User: The target is an antitoxin SocA-like Panacea domain-containing protein from the Bacteroidota/Chlorobiota group.

Target sequence: MTIKEKTQAFEFVVFKLINWYKLQNSIIDDTQFNLKNDLNKLKVIKLHFFVSAVNSKTNSLLTVFNNFYAMPYGHVESDIYSNWNKFEFYRIENKNLTILRLNLSENDFALSEKLKSEVSEAIDNLTKINSDLINYNSLQLVELSHKWFSWRSMFSYAKSNYRYSEYIPSNLIIEENKTFELSL

Starting binder sequence: MNRTLDRLLNIFSIEELLYFASREPGPSGNIEDAAEFIAEIFGLDEEERAELRRRFEEYERRR

This is the structural model for those sequences.
């Protein structure tokens, strides 16, 4: 899969995250969303991981987003992160997200119907598990990611070798017990 | 009740926050910009940002 194909798939993930955000916060359209939101860079990075992981035993999202690293702020897909300025539909900044093209539909995204279905099903599943996850702030999302064995094991390995990041084999993500909610 | 900064420092060391800030392409690598970047990302108020800046300065002096 080319970097362009990976970034197109990522922007479809963002599209579904925005729809989730709008529904959960009773935002009626993209113009209202652009006026004020907290769907910022770090939140999107964290939520992208959770979308990629939630159905990973049965779908192919981790073969698409196959370059997750354990970093201080959690799981990060390094190809997406390195190409952050190459997005066509969204500008995702430290404070917020701006939709550059209003009123997009699923047909505007150039990826397979299979991938669209897998992303949509992952979002649906996350919403059923924790409908409030989209509204966690960046710190909560980082705290949650730090509970995952895949992050804890690989980041500990990185630190013991005086590094700040470490590649995460997809099997660690696929096979671990998954959590999508901070405990009380 | 914990302030946002207290929760942040419970998760991250000062070194980790400075590393995180240094990875962004941006205007400068100075401590004031790093503290403002972290404050922006994690929603720290002005008092918390000033305290983070002081902790960054202290860390850099000891290094």
């Amino acid at each position: 899969m080319t970097i362009k194909e990976k970034t197109q798939a990522f922007e479809f993930v963002v599209f579904k995250l925005i729809n989730w955000y709008k529904l959960q916060n009773s935002i009626i359209d993209d113009t209202q969303f652009n006026l004020k939101n907290d769907l910022n860079k770090l939140k999107v990075i964290k939520l992208h991981f959770f979308v990629s992981a939630v159905n990973s035993k049965t779908n192919s999202l981790l073969t698409v987003f196959n370059n997750f690293y354990a970093m201080p702020y959690g799981h990060v897909e390094s190809d997406i992160y390195s190409n952050w300025n190459k997005f066509e539909f969204y500008r995702i900044e430290n404070k917020n997200l701006t939709i550059l093209r209003l009123n997009l539909s699923e047909n505007d995204f150039a990826l397979s119907e299979k991938l669209k279905s897998e992303v949509s099903e992952a979002i649906d599943n996350l919403t059923k598990i924790n409908s409030d996850l989209i509204n966690y702030n960046s710190l909560q999302l980082v705290e949650l990611s730090h509970k995952w064995f895949s992050w804890r094991s690989m980041f500990s390995y990185a630190k013991s070798n005086y590094r700040y990041s470490e590649y995460i084999p997809s099997n660690l993500i696929i096979e671990e017990n998954k959590t999508f909610e901070l405990s009380l | 009740m914990n302030r946002t900064l207290d929760r942040l420092l419970n998760i991250f060391s000062i070194e980790e926050l400075l590393y995180f800030a240094s990875r962004e392409p941006g205007p400068s690598g100075n401590i004031e910009d790093a503290a403002e970047f972290i404050a922006e990302i994690f929603g720290l108020d002005e008092e918390e940002r000033a305290e983070l800046r002081r902790r960054f300065e202290e860390y850099e002096r000891r290094r």

Model: All structures and changes in binding described here are computed predictions, not measurements.

User: What does E15P/F37W/F42Y do to the starting binder?

Model: This mutant is expected to be a weaker binder. Neither it nor the start has a reliable placement on the target, so contacts cannot explain why. Proline may disturb helix 2, but the helix 3 substitutions could matter too.

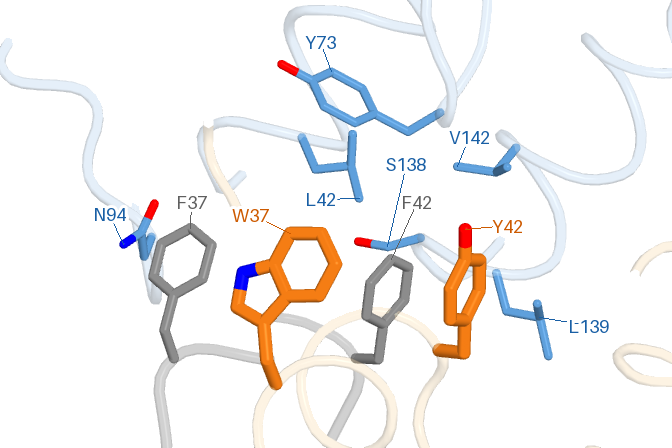
F42Y and F37W near target L42, Y73, N94 and L139, with old side chains gray, new ones orange and target residues blue. Here and below, any dashes link polar atoms that lie close in one sampled model; the text counts only contacts that most of the models share.

User: What about F20L/E40Y?

Model: The pair is predicted to be harmful. It shrinks a hydrophobic side chain in helix 2 and swaps an acid for a ring in helix 3, and the binding position stays uncertain. The start remains the working design.

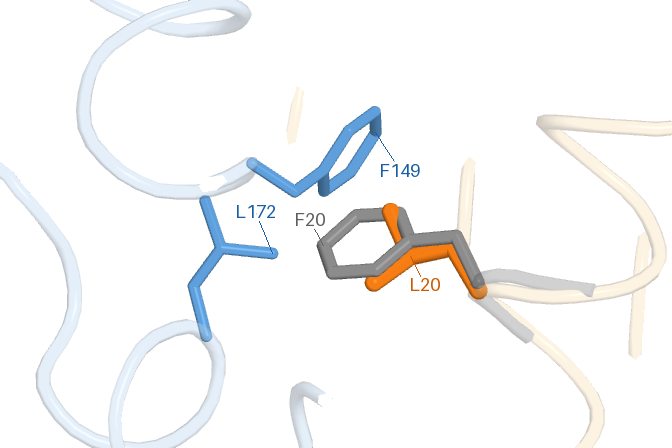
F20L near target F149 and L172, with the old binder overlaid on the new pose.

User: And E40D alone?

Model: It is predicted to be highly advantageous, and this becomes the working design. The binder now has a well-defined position, with its D40 against target N94 and K95 and a backbone hydrogen bond to target N40. Aspartate keeps the charge but is one carbon shorter, so the inference is that a compact acid fits this loop surface better.

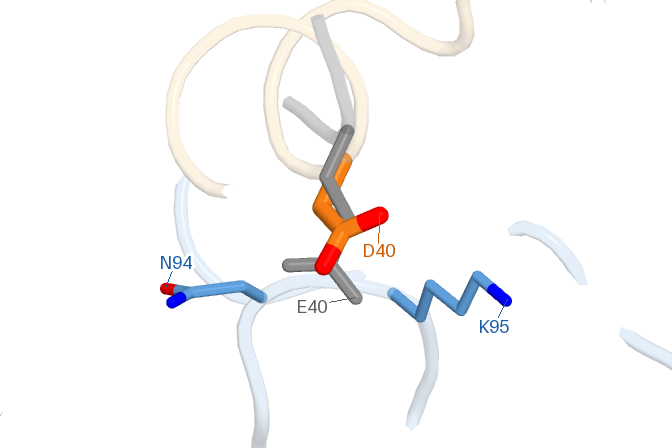
E40D beside target N94 and K95.

User: How does F12Y/F20M/E24F compare with that?

Model: It is expected to be a much weaker binder, with no dependable placement. In the working design, binder F12 and F20 both lie against target P72 and Y73, and binder E24 hydrogen-bonds to target Y81. Phenylalanine's side chain cannot make that bond, though the added hydroxyl at 12 or the lost ring at 20 may also contribute.

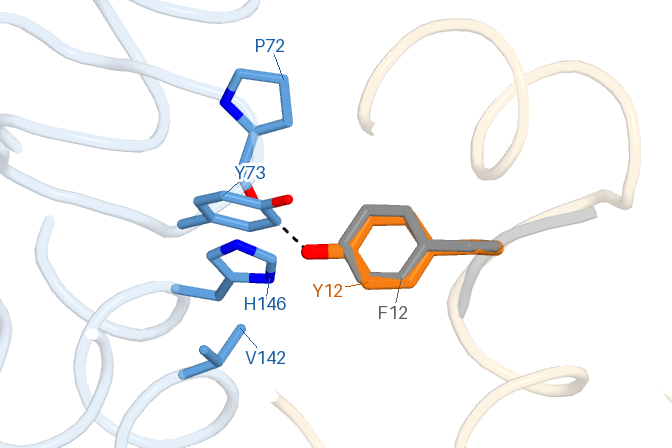
F12Y among target P72, Y73, V142 and H146.

User: What happens with T4K/F37S/I41Y?

Model: These substitutions are predicted to be severely damaging, and the docking becomes uncertain. Binder T4 touches target L139 and binder F37 touches target N94. Binder I41 sits among target L42, Y73 and N94, with backbone hydrogen bonds to target N40 and S138. Tyrosine may be too bulky for that niche, but it is not tested alone.

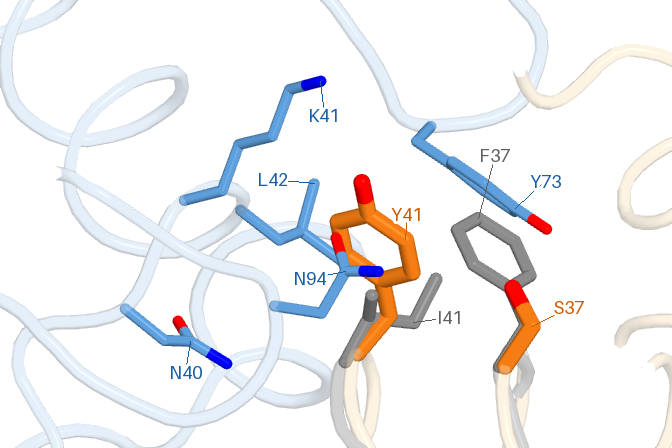
I41Y and F37S near target N40, L42, Y73 and N94, with the mutant overlaid on the earlier pose.

User: And Y19E/E24P, both in helix 2?

Model: A much weaker binder is expected, without a clear binding position. The mutant gives up the binder Y19 ring that rests against target Y164, along with the acid that bonds to target Y81. Proline could also distort the helix.

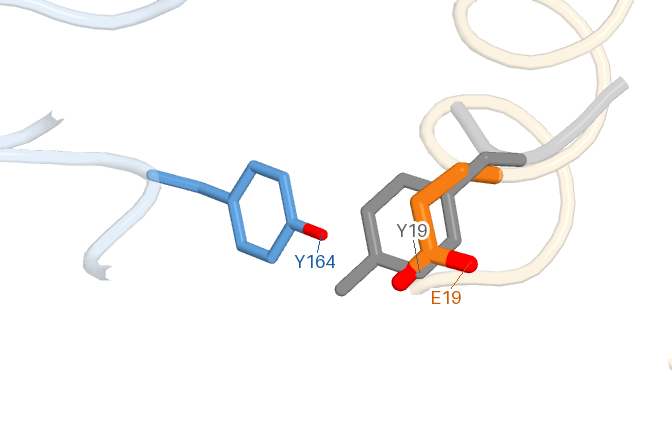
Y19E next to target Y164.

User: What is the prediction for L8N/E24D/F37W/D40H?

Model: The set is predicted to be very harmful, leaving the placement unresolved. Binder L8, which meets target L139, turns polar, and a shorter acid at 24 may not reach target Y81. Larger side chains also replace binder F37 and D40 beside target N94. Any of these could be responsible.

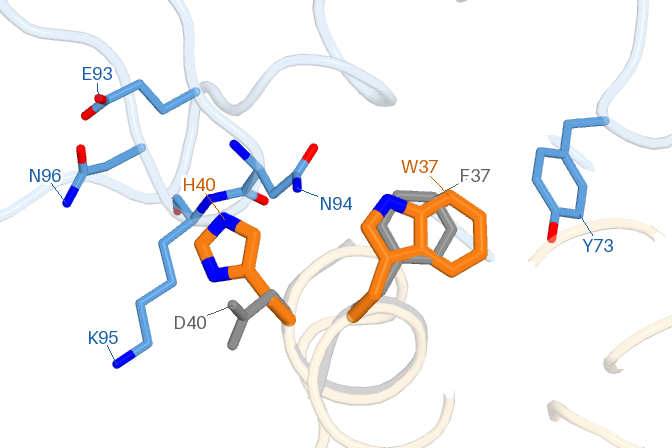
D40H and F37W near target Y73, N94 and K95, with the mutant overlaid on the earlier pose.

User: How about Y19W/I41S/A50Q?

Model: This mutant is expected to be a stronger binder and becomes the working design. Where binder Y19 reaches only target Y164, W19 also covers target M71, P72 and Y73, plausibly thanks to its broader ring system. Binder S41 sheds isoleucine's packing but keeps the backbone bonds to target N40 and S138, while position 50, in helix 4, makes no lasting contact.

Elsewhere, binder E15 gains a hydrogen bond to target Y164 and binder F12 reaches target V142, as binder L8 and F20 lose some packing. No single substitution can be given the credit.

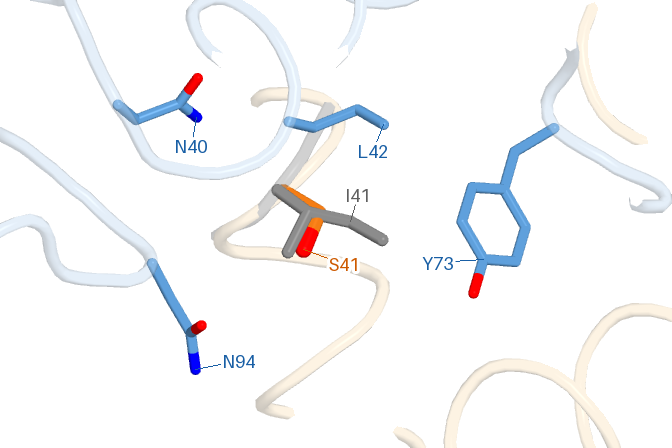
I41S near target N40, L42, Y73 and N94.

User: What does E15Q/F20I/R23S/D40S do from there?

Model: It is predicted to be strongly damaging, and the model no longer places the binder reliably. Each replaced residue touches the target: E15 at Y164, F20 at L42 and Y73, R23 at Y81, and D40 at N94 and K95. Lost charge and reduced packing are both plausible causes.

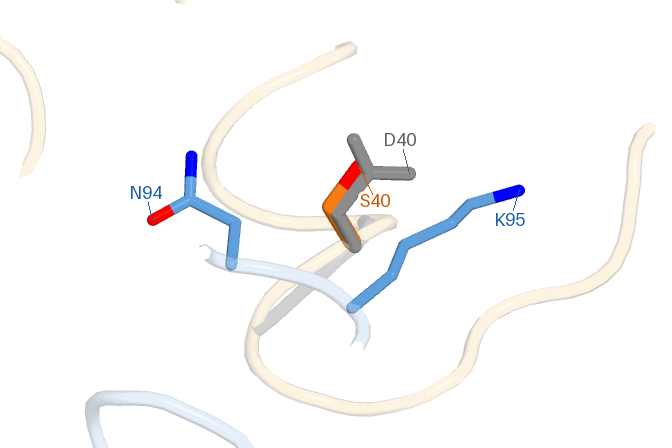
D40S beside target N94 and K95.

User: And E36D?

Model: It is predicted to be harmless, with essentially no change. Neither acid at this helix 3 position holds a contact with the target, which probably explains why length matters so little here. The working design stays as it is.

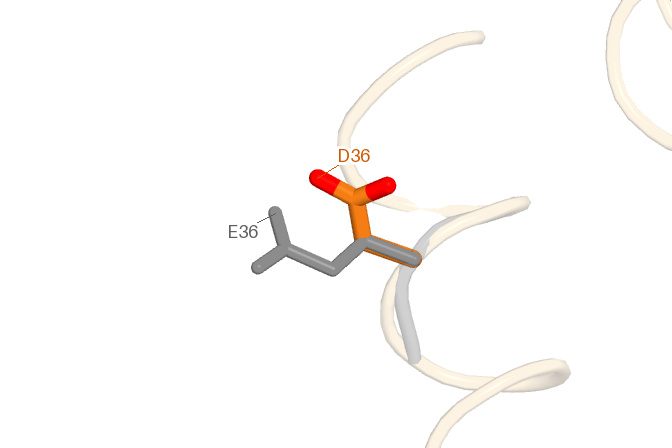
E36D, with no target residue close enough to show.

User: What about F56L/R62S?

Model: The pair is predicted to be tolerated, without a gain, and is not carried forward. Both helix 4 positions stay clear of the target. Binder E15 loses its hold on target Y164 and binder F20 leaves target L42, so those contacts may be dispensable.

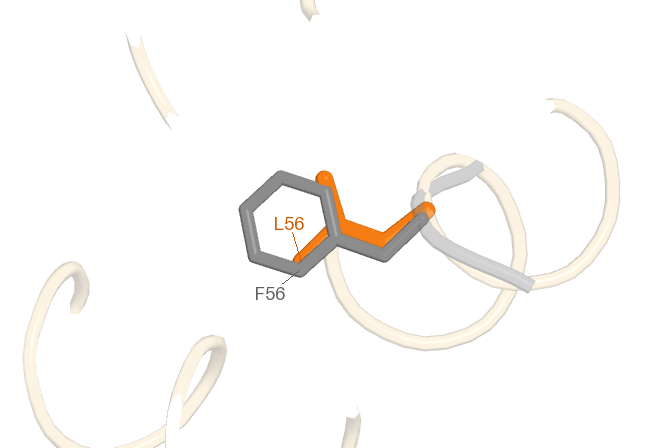
F56L, with no target residue near enough to draw.

User: How does F12V/R23L fare?

Model: It is predicted to be helpful, giving a new working design. In the binder's loop, V12 keeps only target P72 from phenylalanine's contacts with P72, Y73 and V142. Binder L23 lies against target Y81 as arginine does, offering the ring an uncharged surface.

Meanwhile, binder L8 regains target L139, binder I11 reaches target H146, and binder S41 touches target L42. The smaller valine may let its neighbours settle closer, although its effect cannot be separated from leucine's.

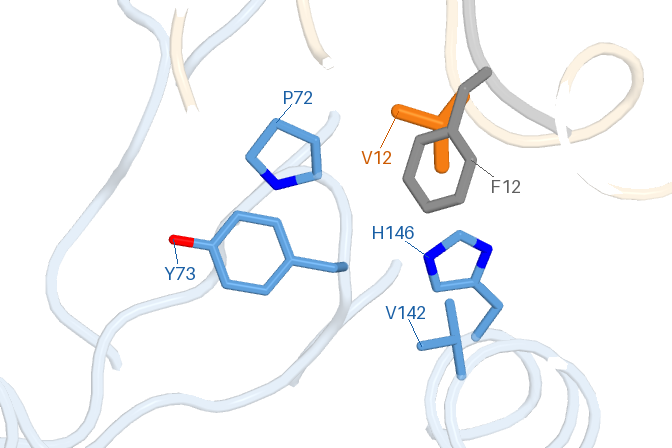
F12V among target P72, Y73, V142 and H146.

User: And R7N/E16M/D40T?

Model: This is expected to be a far weaker binder, with no trustworthy docking. It removes the salt bridges from binder R7 to target E143 and from binder E16 to target K159. E16 also lies along target P72, F155 and Y164, and binder D40 is replaced beside target N94 and K95. Charge pairing may matter, but the three effects are entangled.

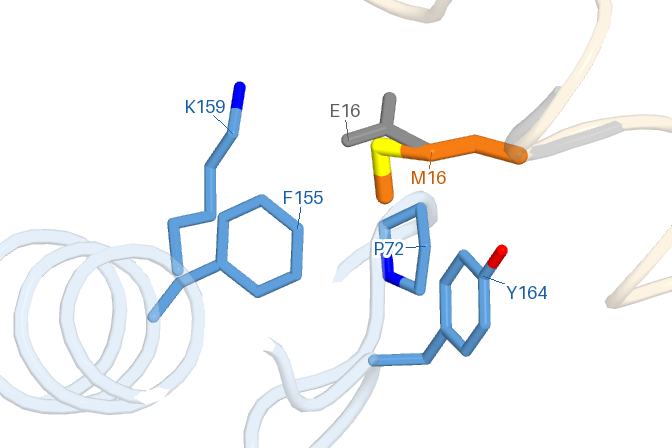
E16M near target P72, F155, K159 and Y164, with the mutant overlaid on the earlier pose.

User: What does R7K do by itself?

Model: It is predicted to be tolerated, changing little, so the working design keeps arginine. Lysine still lies against target L139 but loses the salt bridge to target E143. That suggests the bridge is optional when a long, positive side chain remains.

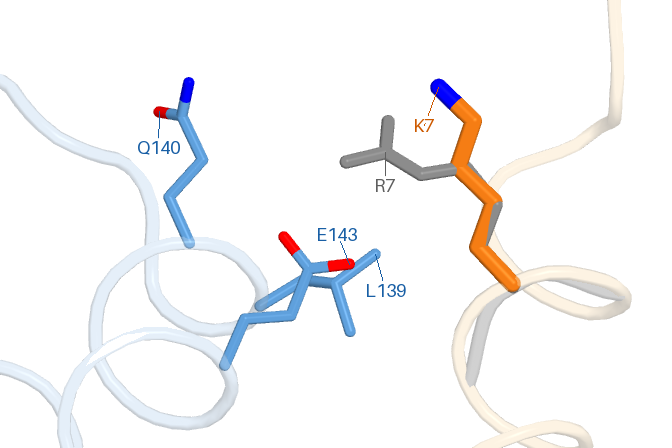
R7K near target L139, Q140 and E143.

User: How about I11V/N30T?

Model: The combination is predicted to be harmless but no better, and is not kept. Binder I11 in helix 1 rests against target L139, E143 and H146, whereas the shorter valine only grazes these and target P72. Loop position 30 has no persistent contact either way. The contacts do not explain why looser packing costs so little.

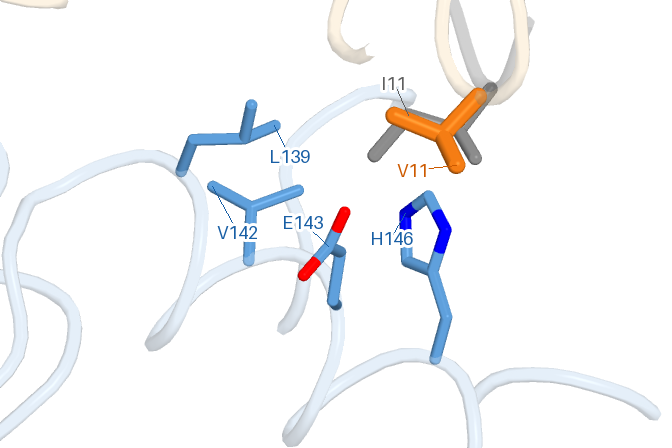
I11V beside target L139, V142, E143 and H146.

User: What happens with L8Y/E15Q/F20I/F42V?

Model: It is predicted to be very damaging, and the binding position becomes doubtful. Binder F42 fills a largely hydrophobic patch formed by target L42, S138, L139 and V142, which valine probably cannot span. The mutant also enlarges binder L8 beside target L139, neutralizes binder E15 at target Y164, and removes the binder F20 ring from target L42 and Y73, so the cause is unclear.

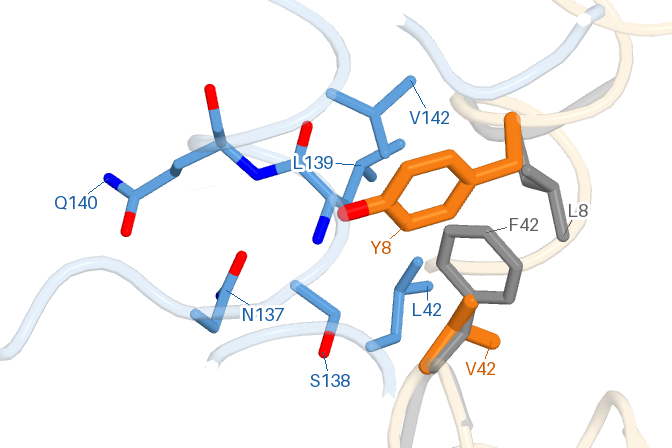
F42V and L8Y near target L42, S138, L139 and V142, with the mutant overlaid on the earlier pose.

User: And R3E/P25L/F37N/D45S?

Model: A stronger binder is expected, and these substitutions join the working design. Binder positions 3, 25 and 45 make no sustained contact before or after, and N37 only brushes target N94, which phenylalanine sits against.

Around them, binder I11 gains target V142, and binder V12 and L17 meet target Y73. Binder V12, W19 and S41 lose target P72, Y73 and L42, respectively. These shifts do not clearly explain the gain. Removing a proline from helix 2 might steady the fold, but that is conjecture.

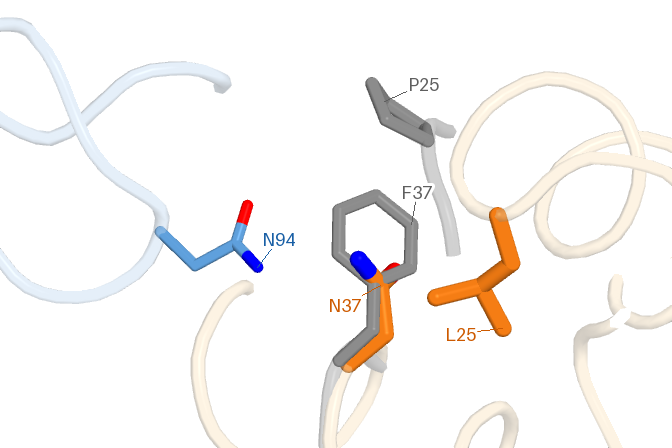
F37N and P25L, shown with target N94.

User: Which design is best overall?

Model: It is the one carrying R3E/F12V/Y19W/R23L/P25L/F37N/E40D/I41S/D45S/A50Q. It has a confidently modelled interface and is expected to be a far stronger binder than the start.

Final binder sequence: MNETLDRLLNIVSIEELLWFASLELGPSGNIEDAAENIADSFGLSEEERQELRRRFEEYERRR

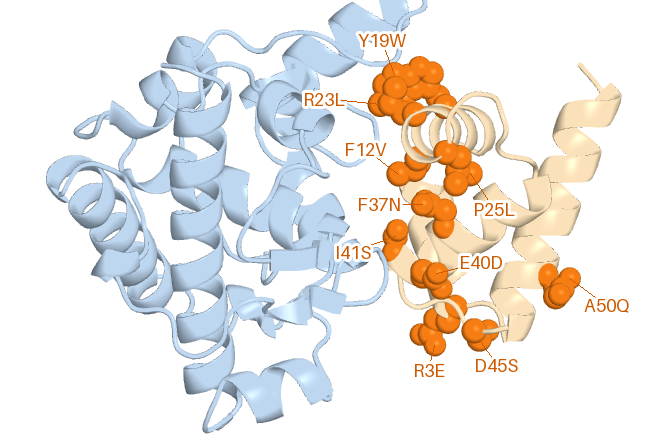
The final complex, with the target pale blue, the binder pale orange and side chains that differ from the start as orange spheres.

User: What does this target want from a binder?

Model: The predictions favor a short acid at binder position 40, against target N94 and K95. That is the only gain traced to one substitution. Next to it, they favor a small residue at 41, whose backbone bonds to target N40 and S138, and phenylalanine at 42 against target L42, Y73, L139 and V142.

In helix 2, the favored design sets hydrophobic L17, W19, F20 and L23 across target M71, P72, Y73, Y81 and Y164. Acids flank them, with binder E15 bonding to target Y164, E16 pairing with target K159, and E24 engaging target K41 and Y81. Helix 1 presents aliphatic L8 and I11 to the target helix around L139, with a long, positive residue at 7, followed by a compact V12 against target Y73. Helix 4 stays off the interface and appears more forgiving.

The predictions argue against proline in helix 2, a bulky ring at 41, and replacing binder L8, E16, F20, E24, D40 or F42. Those cautions come mostly from mutants with several substitutions, so each is provisional.